Side-chain edits in a minibinder against phloem protein 2

A tryptophan next to a cysteine in a surface loop marked the site on phloem protein 2, from fabids, with other aromatic side chains and a few charged ones nearby. All structures and binding effects described here were calculated, and none was measured experimentally.

Target: MGKNCFMFYARDLSITWSENNNYWTWRQLKDASEESIEIAELVDVCWLEVHGKFDTKKLSPASLYEVTFVVMLKCPARGWKIPVNVALNLPDGSKQERKVGMLQQPKEQWMEIPVGEFRTSPEMLGEIQVSMYEFDGGKWKGGLIIKGVKIQPKTTC

Starting 88-residue binder: QNSIKSPFLNPKQEKEFEKLLKKVKKVLGGKSDYRALEFLHALLGRAFLNPEIKVNFEEFKENAEEAGVDLSDEILEKIFDLYEEALQ

Structure prediction before any mutation:
């Protein structure tokens, strides 16, 4: 299998209000490799908006990839009764988007939220944008923790 | 060929929204409740994304009250007037 995998951590993402600690708190986390990474903890916003941009040229050619947010809901968490939007914008101009119910997974555990998938090809060379957002409902949201985004080969038969 | 766009403001909208937000911060006096600032950012940003859907002052005020934003009617009216000017 030797195909390239990437994990883009929260500091690599564009997170609206993230540099104001009234809205987001940055925390240190040691993973299994004991390497320290930063995670973003949502304190309180109505305008949830997260983007990541990645260049597909680093990915293995002719391969099916899945793009996934890695997040957690703390206990307690607030404002997640309404669904959250996730979207994947691809270099050919196409867009994959869906609504996600955030309360279907146990709190205090990392959950993987599939955003979309694509096959690397000459038409898919360039920048993808992955997004998580909710700002239409006017509801305060809090208690979300963002670790990052995984871009990994999808398991084949 | 269209470029891939964020689900938020286009560049023209973004420039106008930044101008509006600076004026709103001035009306708030820089000591506003952080919840009020974030709520107004969200409400005004939604309005910029959907300019064809007009928001009247009474709806604007109701949204602020539901969000628990503790601003006087005078301040809310000033901010609403700035919003209307920005979308002309």
């Amino acid at each position: 299998m030797g195909k390239n995998c990437f994990m883009f951590y929260a500091r690599d993402l564009s997170i609206t209000w993230s540099e104001n600690n009234n809205y987001w708190t940055w925390r240190q986390l040691k993973d299994a490799s004991e390497e320290s990474i930063e995670i973003a903890e949502l304190v309180d916003v109505c305008w949830l908006e997260v983007h990541g941009k990645f260049d597909t040229k680093k990915l293995s050619p002719a391969s099916l990839y899945e793009v996934t947010f890695v997040v957690m809901l703390k206990c307690p968490a607030r404002g997640w009764k309404i669904p959250v939007n996730v979207a994947l914008n691809l270099p050919d101009g196409s867009k994959q988007e869906r609504k996600v119910g955030m309360l279907q997974q146990p709190k205090e555990q990392w959950m993987e939220i599939p955003v979309g998938e694509f096959r690397t090809s000459p038409e898919m060379l360039g920048e993808i944008q992955v997004s998580m957002y909710e700002f239409d409902g006017g509801k305060w949201k809090g208690g979300l923790i963002i670790k990052g985004v995984k871009i990994q080969p999808k398991t084949t038969c | 060929q269209n470029s891939i766009k964020s689900p938020f403001l286009n560049p023209k909208q973004e420039k106008e929204f930044e101008k509006l937000l600076k004026k709103v911060k001035k009306v708030l006096g820089g000591k506003s409740d952080y919840r009020a600032l974030e709520f107004l950012h969200a409400l005004l940003g939604r309005a910029f994304l959907n300019p064809e859907i007009k928001v009247n002052f009474e709806e604007f005020k109701e949204n602020a009250e539901e969000a628990g934003v503790d601003l006087s009617d005078e301040i809310l009216e000033k901010i609403f007037d700035l919003y209307e000017e920005a979308l002309q």

Each variant was made from the best design so far, called the template, and compared with it. Edited residues always belonged to the binder. The starting design could not be placed on the target with confidence.

Tyrosine in place of Glu38, in helix 2, was predicted to be harmful. Neither design had a reliable binding mode, so contacts could not explain the cost of exchanging an acid for an aromatic ring. The template was unchanged.

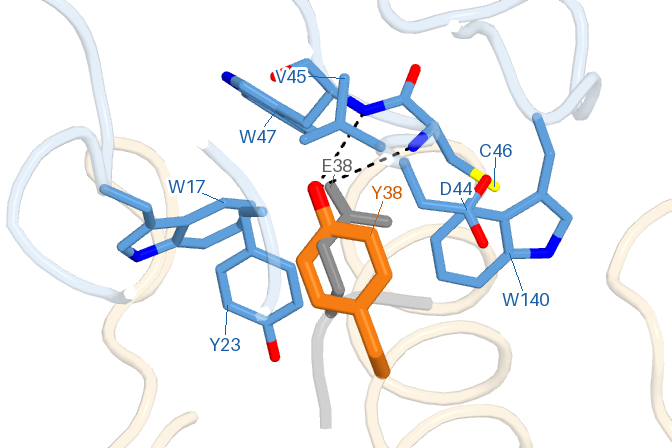
Tyrosine in place of Glu38 near target Trp17, Tyr23 and Trp47, with the old side chain gray, the new one orange and target residues blue. In every panel, a dashed line is a polar contact in that particular model; only those that persist from model to model count as bonds in the text.

Threonine in place of Arg46, also in helix 2, was predicted to improve binding. The binder now settled on the target, although the threonine only grazed target Trp47 and Phe135. Removing a long, charged side chain may have let the helix approach this aromatic surface. This variant became the template.

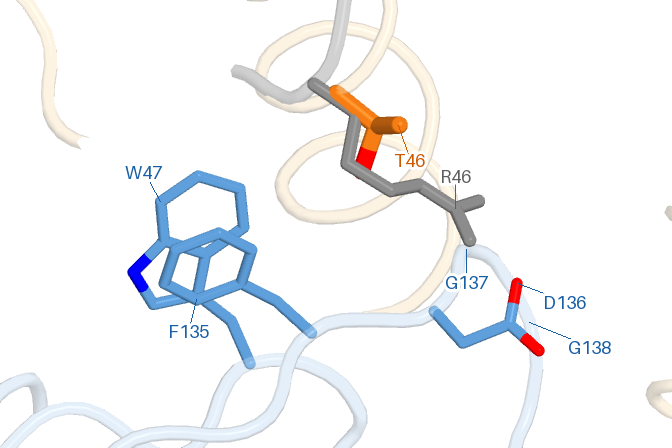
Threonine in place of Arg46, with target Trp47, Phe135 and Gly137.

With glutamate in place of Pro7, in the N-terminal loop, and histidine in place of Tyr34, in helix 2, predicted binding was improved. The proline had made no consistent contact. Glu7 formed a backbone hydrogen bond with target Glu49, lay against His51 and made a salt bridge with Lys53. His34, like the tyrosine, rested on target Asn22 and Tyr23 and kept a backbone hydrogen bond to the latter. Binder Ile4 also reached target Trp17. The new contacts suggested that Glu7 mattered more, but the edits were not separated. Both were carried forward.

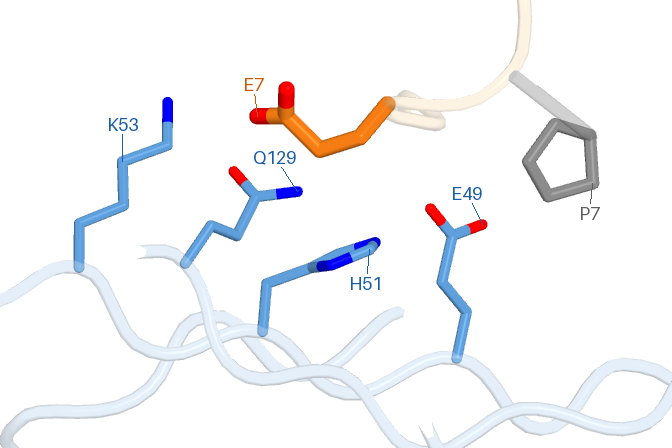
Glutamate in place of Pro7 beside target Glu49, His51 and Lys53, with the old binder superposed on the new pose.

Leucine in place of Phe8, in the loop, together with tryptophan in place of Leu37, in helix 2, was strongly disfavored by the calculation. Phe8 had covered target Glu49, His51, Tyr133 and Phe135, and Leu37 had touched target Trp17. No reliable pose remained. Leucine may have filled the aromatic patch poorly, or tryptophan may have been too bulky.

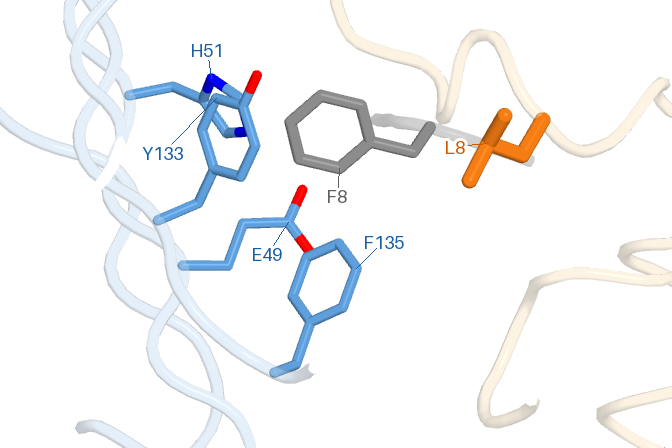
Leucine in place of Phe8, overlaid on the template's pose beside target His51, Tyr133 and Phe135.

Lysine in place of Glu66 and isoleucine in place of Ala67, both in helix 3, were predicted to impair binding severely. Glu66 had lacked a steady partner, whereas Ala67 had made a backbone hydrogen bond to target Trp140. The variant could not be placed reliably, perhaps because a branched side chain obstructed that close approach, though the charge reversal could also have contributed.

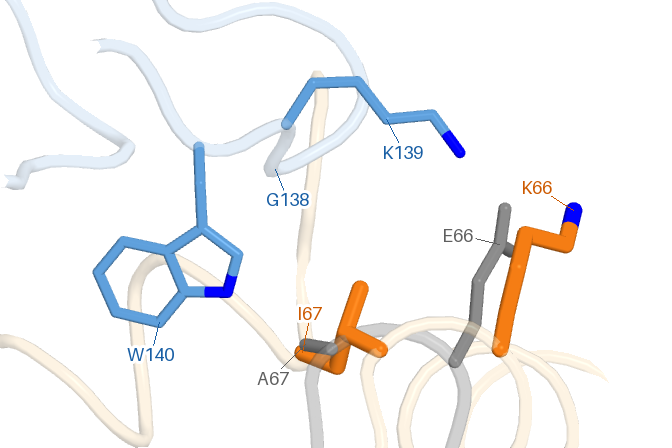
Isoleucine in place of Ala67 and lysine in place of Glu66, overlaid on the template's pose near target Lys139 and Trp140.

Tyrosine in place of Phe39 with isoleucine in place of Gly45, both in helix 2, was computed to be highly unfavorable. Phe39 had lain against target Cys46 and Trp140, and Gly45 had brushed target Trp47. The binding mode became uncertain. A hydroxyl in a nonpolar contact, or new bulk where there had been no side chain, could have been responsible.

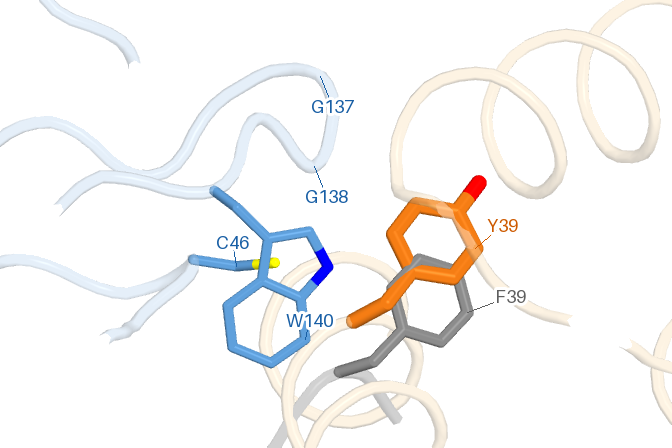
Tyrosine in place of Phe39, with target Cys46, Gly138 and Trp140.

For threonine in place of Phe8 and arginine in place of His34, predicted binding was greatly reduced. No dependable pose was found. Threonine could hardly have replaced the ring against target Tyr133 and Phe135, and a flexible cation may have fitted target Asn22 and Tyr23 less well than histidine.

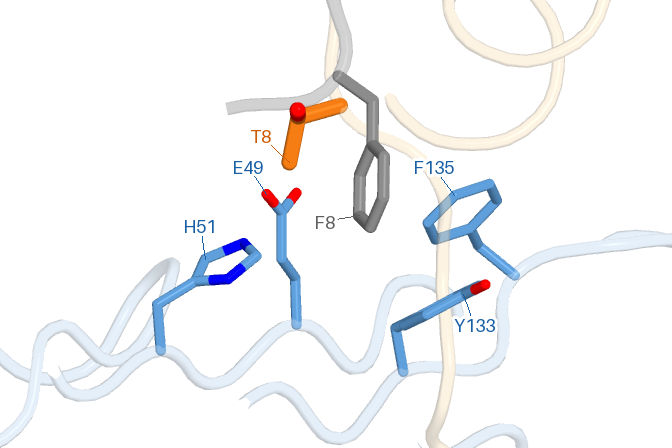
Threonine in place of Phe8, overlaid on the template's pose beside target His51, Tyr133 and Phe135.

Proline in place of Arg35, in helix 2, and tyrosine in place of Ala67 were predicted to be very harmful. Arg35 had formed a salt bridge with target Asp44 and leaned on Trp140, despite the like charge of target Arg78 nearby. The variant had no trustworthy pose. Proline removed the charge and may have distorted the helix, while tyrosine may have crowded target Trp140.

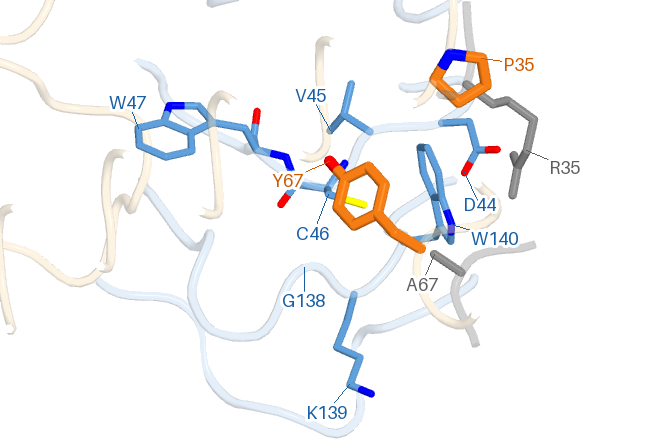
Tyrosine in place of Ala67 and proline in place of Arg35, overlaid on the template's pose near target Asp44 and Trp140.

The calculation strongly disfavored asparagine in place of Ser6, in the loop, combined with tryptophan in place of His34. The hydrogen bond from Ser6 to target Glu49 disappeared. Trp34 kept the histidine's contacts and added target Asp44 and Trp140, but the binder shifted, separating its Ile4 from target Trp17 and its Phe39 from target Trp140. The extra contacts of one large ring apparently did not offset these losses.

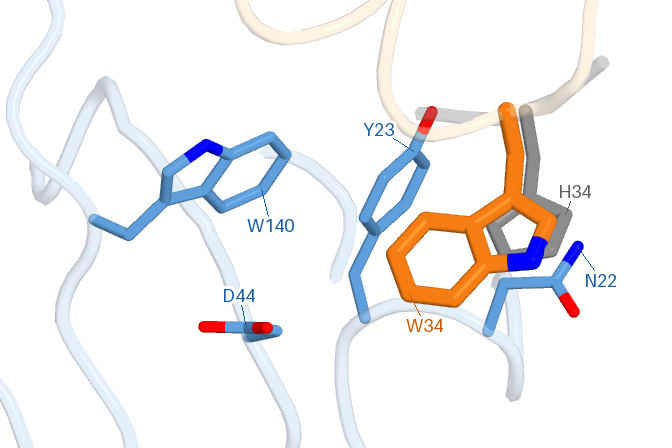
Tryptophan in place of His34, with target Asn22, Tyr23, Asp44 and Trp140.

Valine in place of His34 and tryptophan in place of Ala67 were predicted to impair binding greatly. The complex was no longer well defined. Valine offered no ring to lay against target Tyr23, and tryptophan, like the other large replacements for Ala67, may have lacked room beside target Trp140.

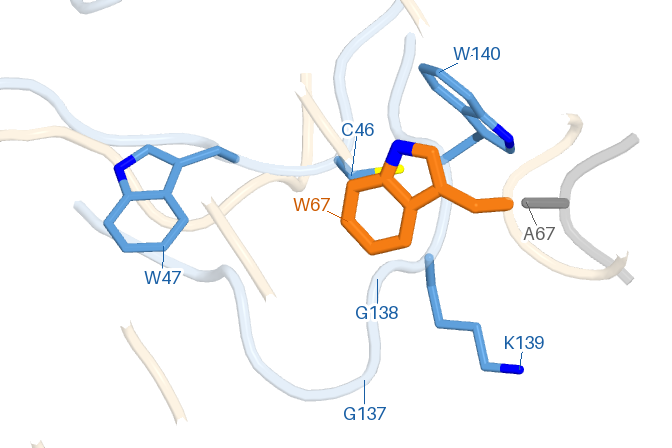
Tryptophan in place of Ala67, overlaid on the template's pose near target Gly138, Lys139 and Trp140.

Predicted binding was sharply reduced by alanine in place of Ser6 with tyrosine in place of Phe39. No reliable pose emerged. Alanine lacked the hydroxyl to bond with target Glu49, and tyrosine again brought a polar group to the position facing target Cys46. Tyr39 had now fared badly in two pairings, but was never tested alone.

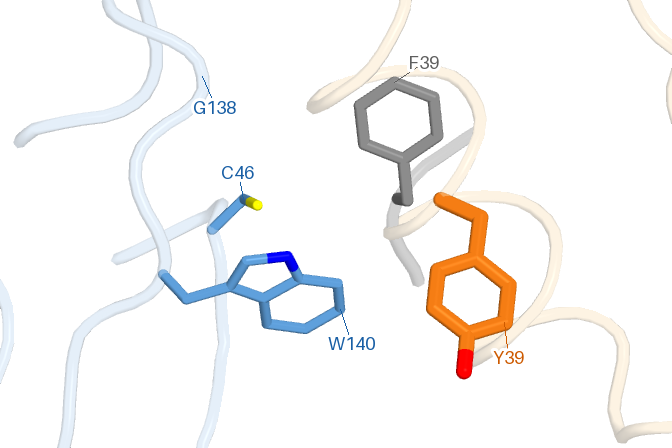
Tyrosine in place of Phe39 beside target Cys46, Gly138 and Trp140.

Methionine in place of Glu7 and aspartate in place of Glu38 were computed to be very unfavorable. Met7 touched target His51 and Ser131 but lost the salt bridge to Lys53 and the backbone bond to Glu49. Glu38 had contacted target Trp17, Tyr23, Val45, Cys46 and Trp140 and hydrogen-bonded to the backbone of Cys46 and Trp47. The shorter aspartate kept most of this and added a hydrogen bond to Trp17, but no longer reached Trp140. Binder Ile4, Ser6 and Leu49 also lost contacts with target Trp17, Glu49 and Trp47, respectively, suggesting a wider loosening.

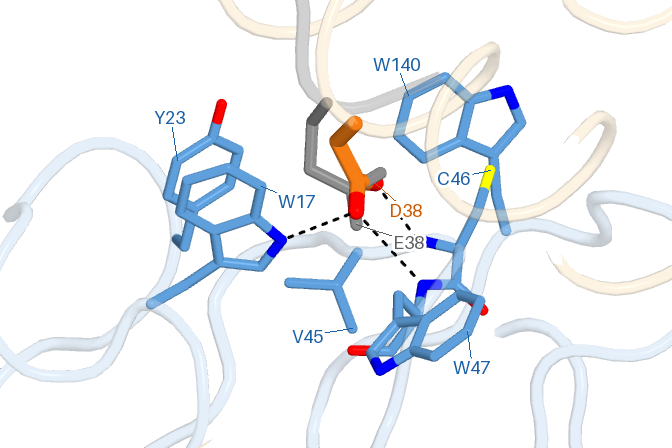
Aspartate in place of Glu38, with target Trp17, Cys46, Trp47 and Trp140.

Asparagine in place of Ser6 with alanine in place of Arg35 was predicted to be highly harmful. The binder's position became uncertain. Asparagine had already failed to keep the bond to target Glu49, and alanine could neither pair with target Asp44 nor offer a long chain to Trp140.

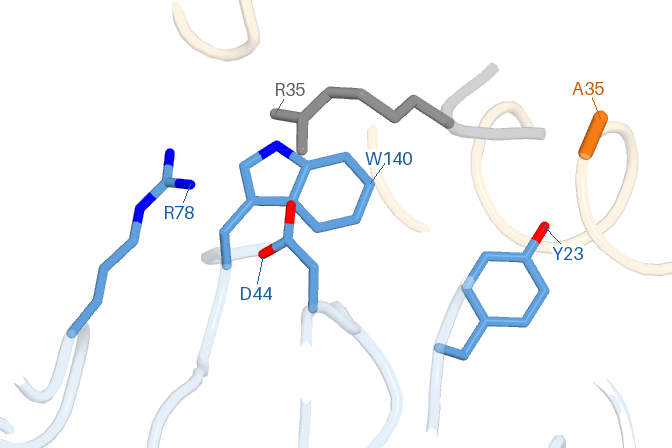
Alanine in place of Arg35, overlaid on the template's pose near target Asp44, Arg78 and Trp140.

Tyrosine in place of Lys5, in the loop, and phenylalanine in place of Ala42, in helix 2, were heavily disfavored by the calculation. Lys5 had only skimmed target Thr16, while Ala42 had sat against target Cys46 and Trp47. The variant lacked a credible pose, plausibly because a phenyl ring did not fit where a methyl group had.

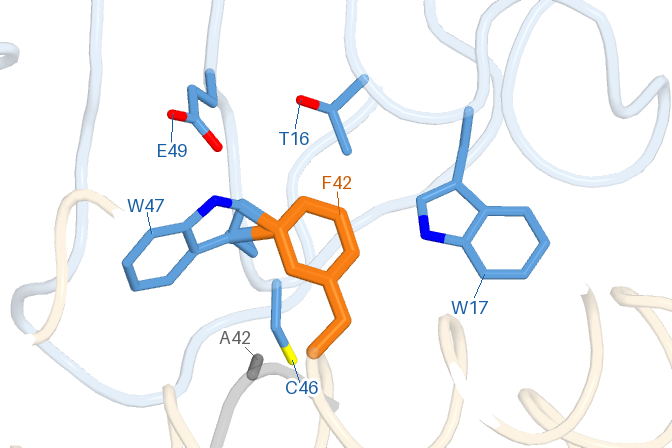
Phenylalanine in place of Ala42, with target Trp17, Cys46 and Trp47.

With glutamine in place of His34 and lysine in place of Arg35, predicted binding was much reduced. Although polarity and charge were preserved, no reliable pose survived. The flat imidazole and guanidinium groups may have suited target Tyr23 and Trp140 better than their replacements.

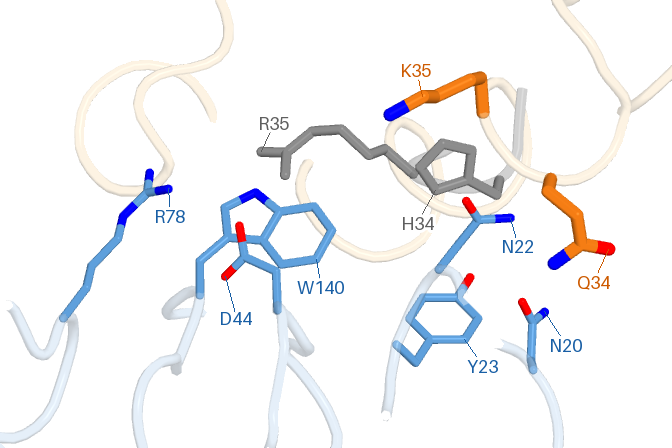
Glutamine in place of His34 and lysine in place of Arg35, with target Tyr23, Asp44 and Trp140.

Glutamate in place of Leu37 and methionine in place of Glu38 were predicted to be helpful. Glu37 only brushed target Trp17 and Tyr23, where leucine had lain against Trp17. Met38 gave up the glutamate's hydrogen bonds but kept its packing partners and added target Trp47. A flexible, nonpolar chain probably suited this aromatic pocket better than a partly buried charge, though neither edit was isolated. Binder Asn2 gained a backbone hydrogen bond to target Trp17, and Ile4 reached target Thr16 and Trp47. Meanwhile binder Phe39 left target Trp140, His41 left Trp47, and Ala67 lost its hydrogen bond. Both edits entered the template.

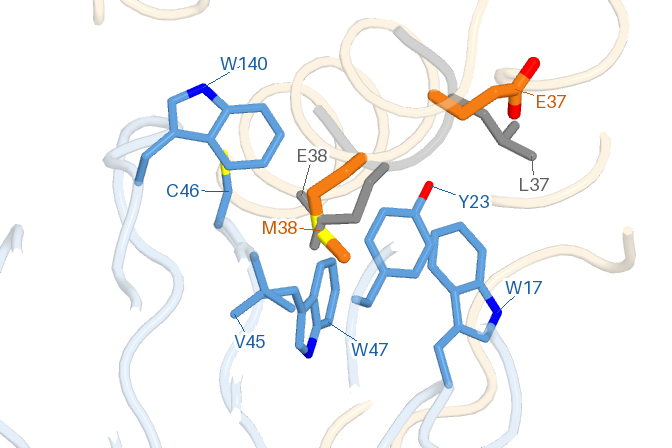
Methionine in place of Glu38 and glutamate in place of Leu37, with target Trp17, Tyr23, Trp47 and Trp140.

Tyrosine in place of Gln1, at the N-terminus, and histidine in place of Asn63, in helix 3, were predicted to impair binding markedly. Gln1 had rested on target Trp17 and hydrogen-bonded to Asn20, and Asn63 had bonded to the backbone of target Gly137. Neither replacement found a steady partner. The binder shifted, restoring the His41 contact and the Ala67 hydrogen bond but detaching Asn2 and Ile4 from target Trp17, and Ile4 from Thr16.

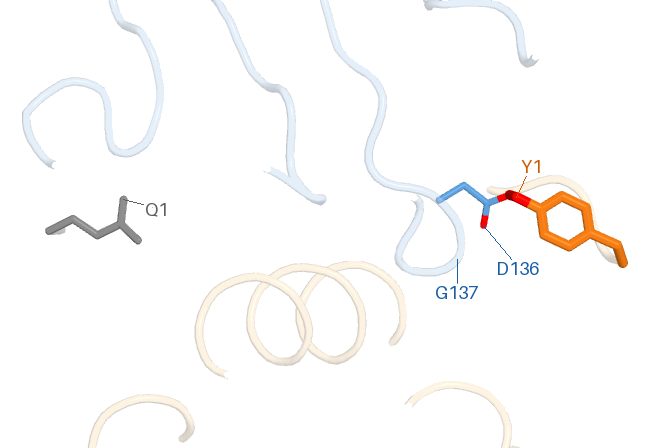
Tyrosine in place of Gln1, with the old binder superposed on the new pose and target Asp136 and Gly137 drawn.

The best design therefore carried Glu7, His34, Glu37, Met38 and Thr46. Its predicted binding was far better than that of the start, and its interface was modelled with confidence.

Final design: QNSIKSEFLNPKQEKEFEKLLKKVKKVLGGKSDHRAEMFLHALLGTAFLNPEIKVNFEEFKENAEEAGVDLSDEILEKIFDLYEEALQ

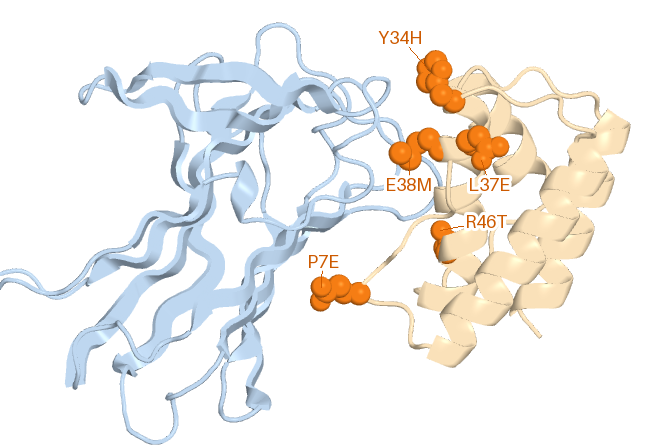
The final complex, with the target pale blue, the binder pale orange and side chains that differ from the start as orange spheres.

Overall, the predictions favored a binder whose helix 2 fitted closely against the target's tryptophans: flexible, nonpolar Met38 among target Trp17, Trp47 and Trp140, small Ala42 and unhydroxylated Phe39 against target Cys46, and short Thr46, which ended up hydrogen-bonded to the backbone of target Gly137. At the rim they favored a ring such as His34 on target Tyr23, and Arg35 and small Ala67 on target Trp140. The binder's N-terminal loop supplied a second anchor, with Gln1, Asn2 and Ile4 on target Trp17, the Ser6 hydroxyl on target Glu49, acidic Glu7 beside target Lys53 and aromatic Phe8 on target Tyr133 and Phe135. The amide of binder Asn63 added a bond to target Gly137. Since most edits came in pairs, these preferences were largely inferred. The calculations argued against arginine at binder position 46, tyrosine at 38, added bulk at 42, 45 or 67, loss of the ring at 8, and removal of the polar groups at 1, 6, 7, 35 and 63.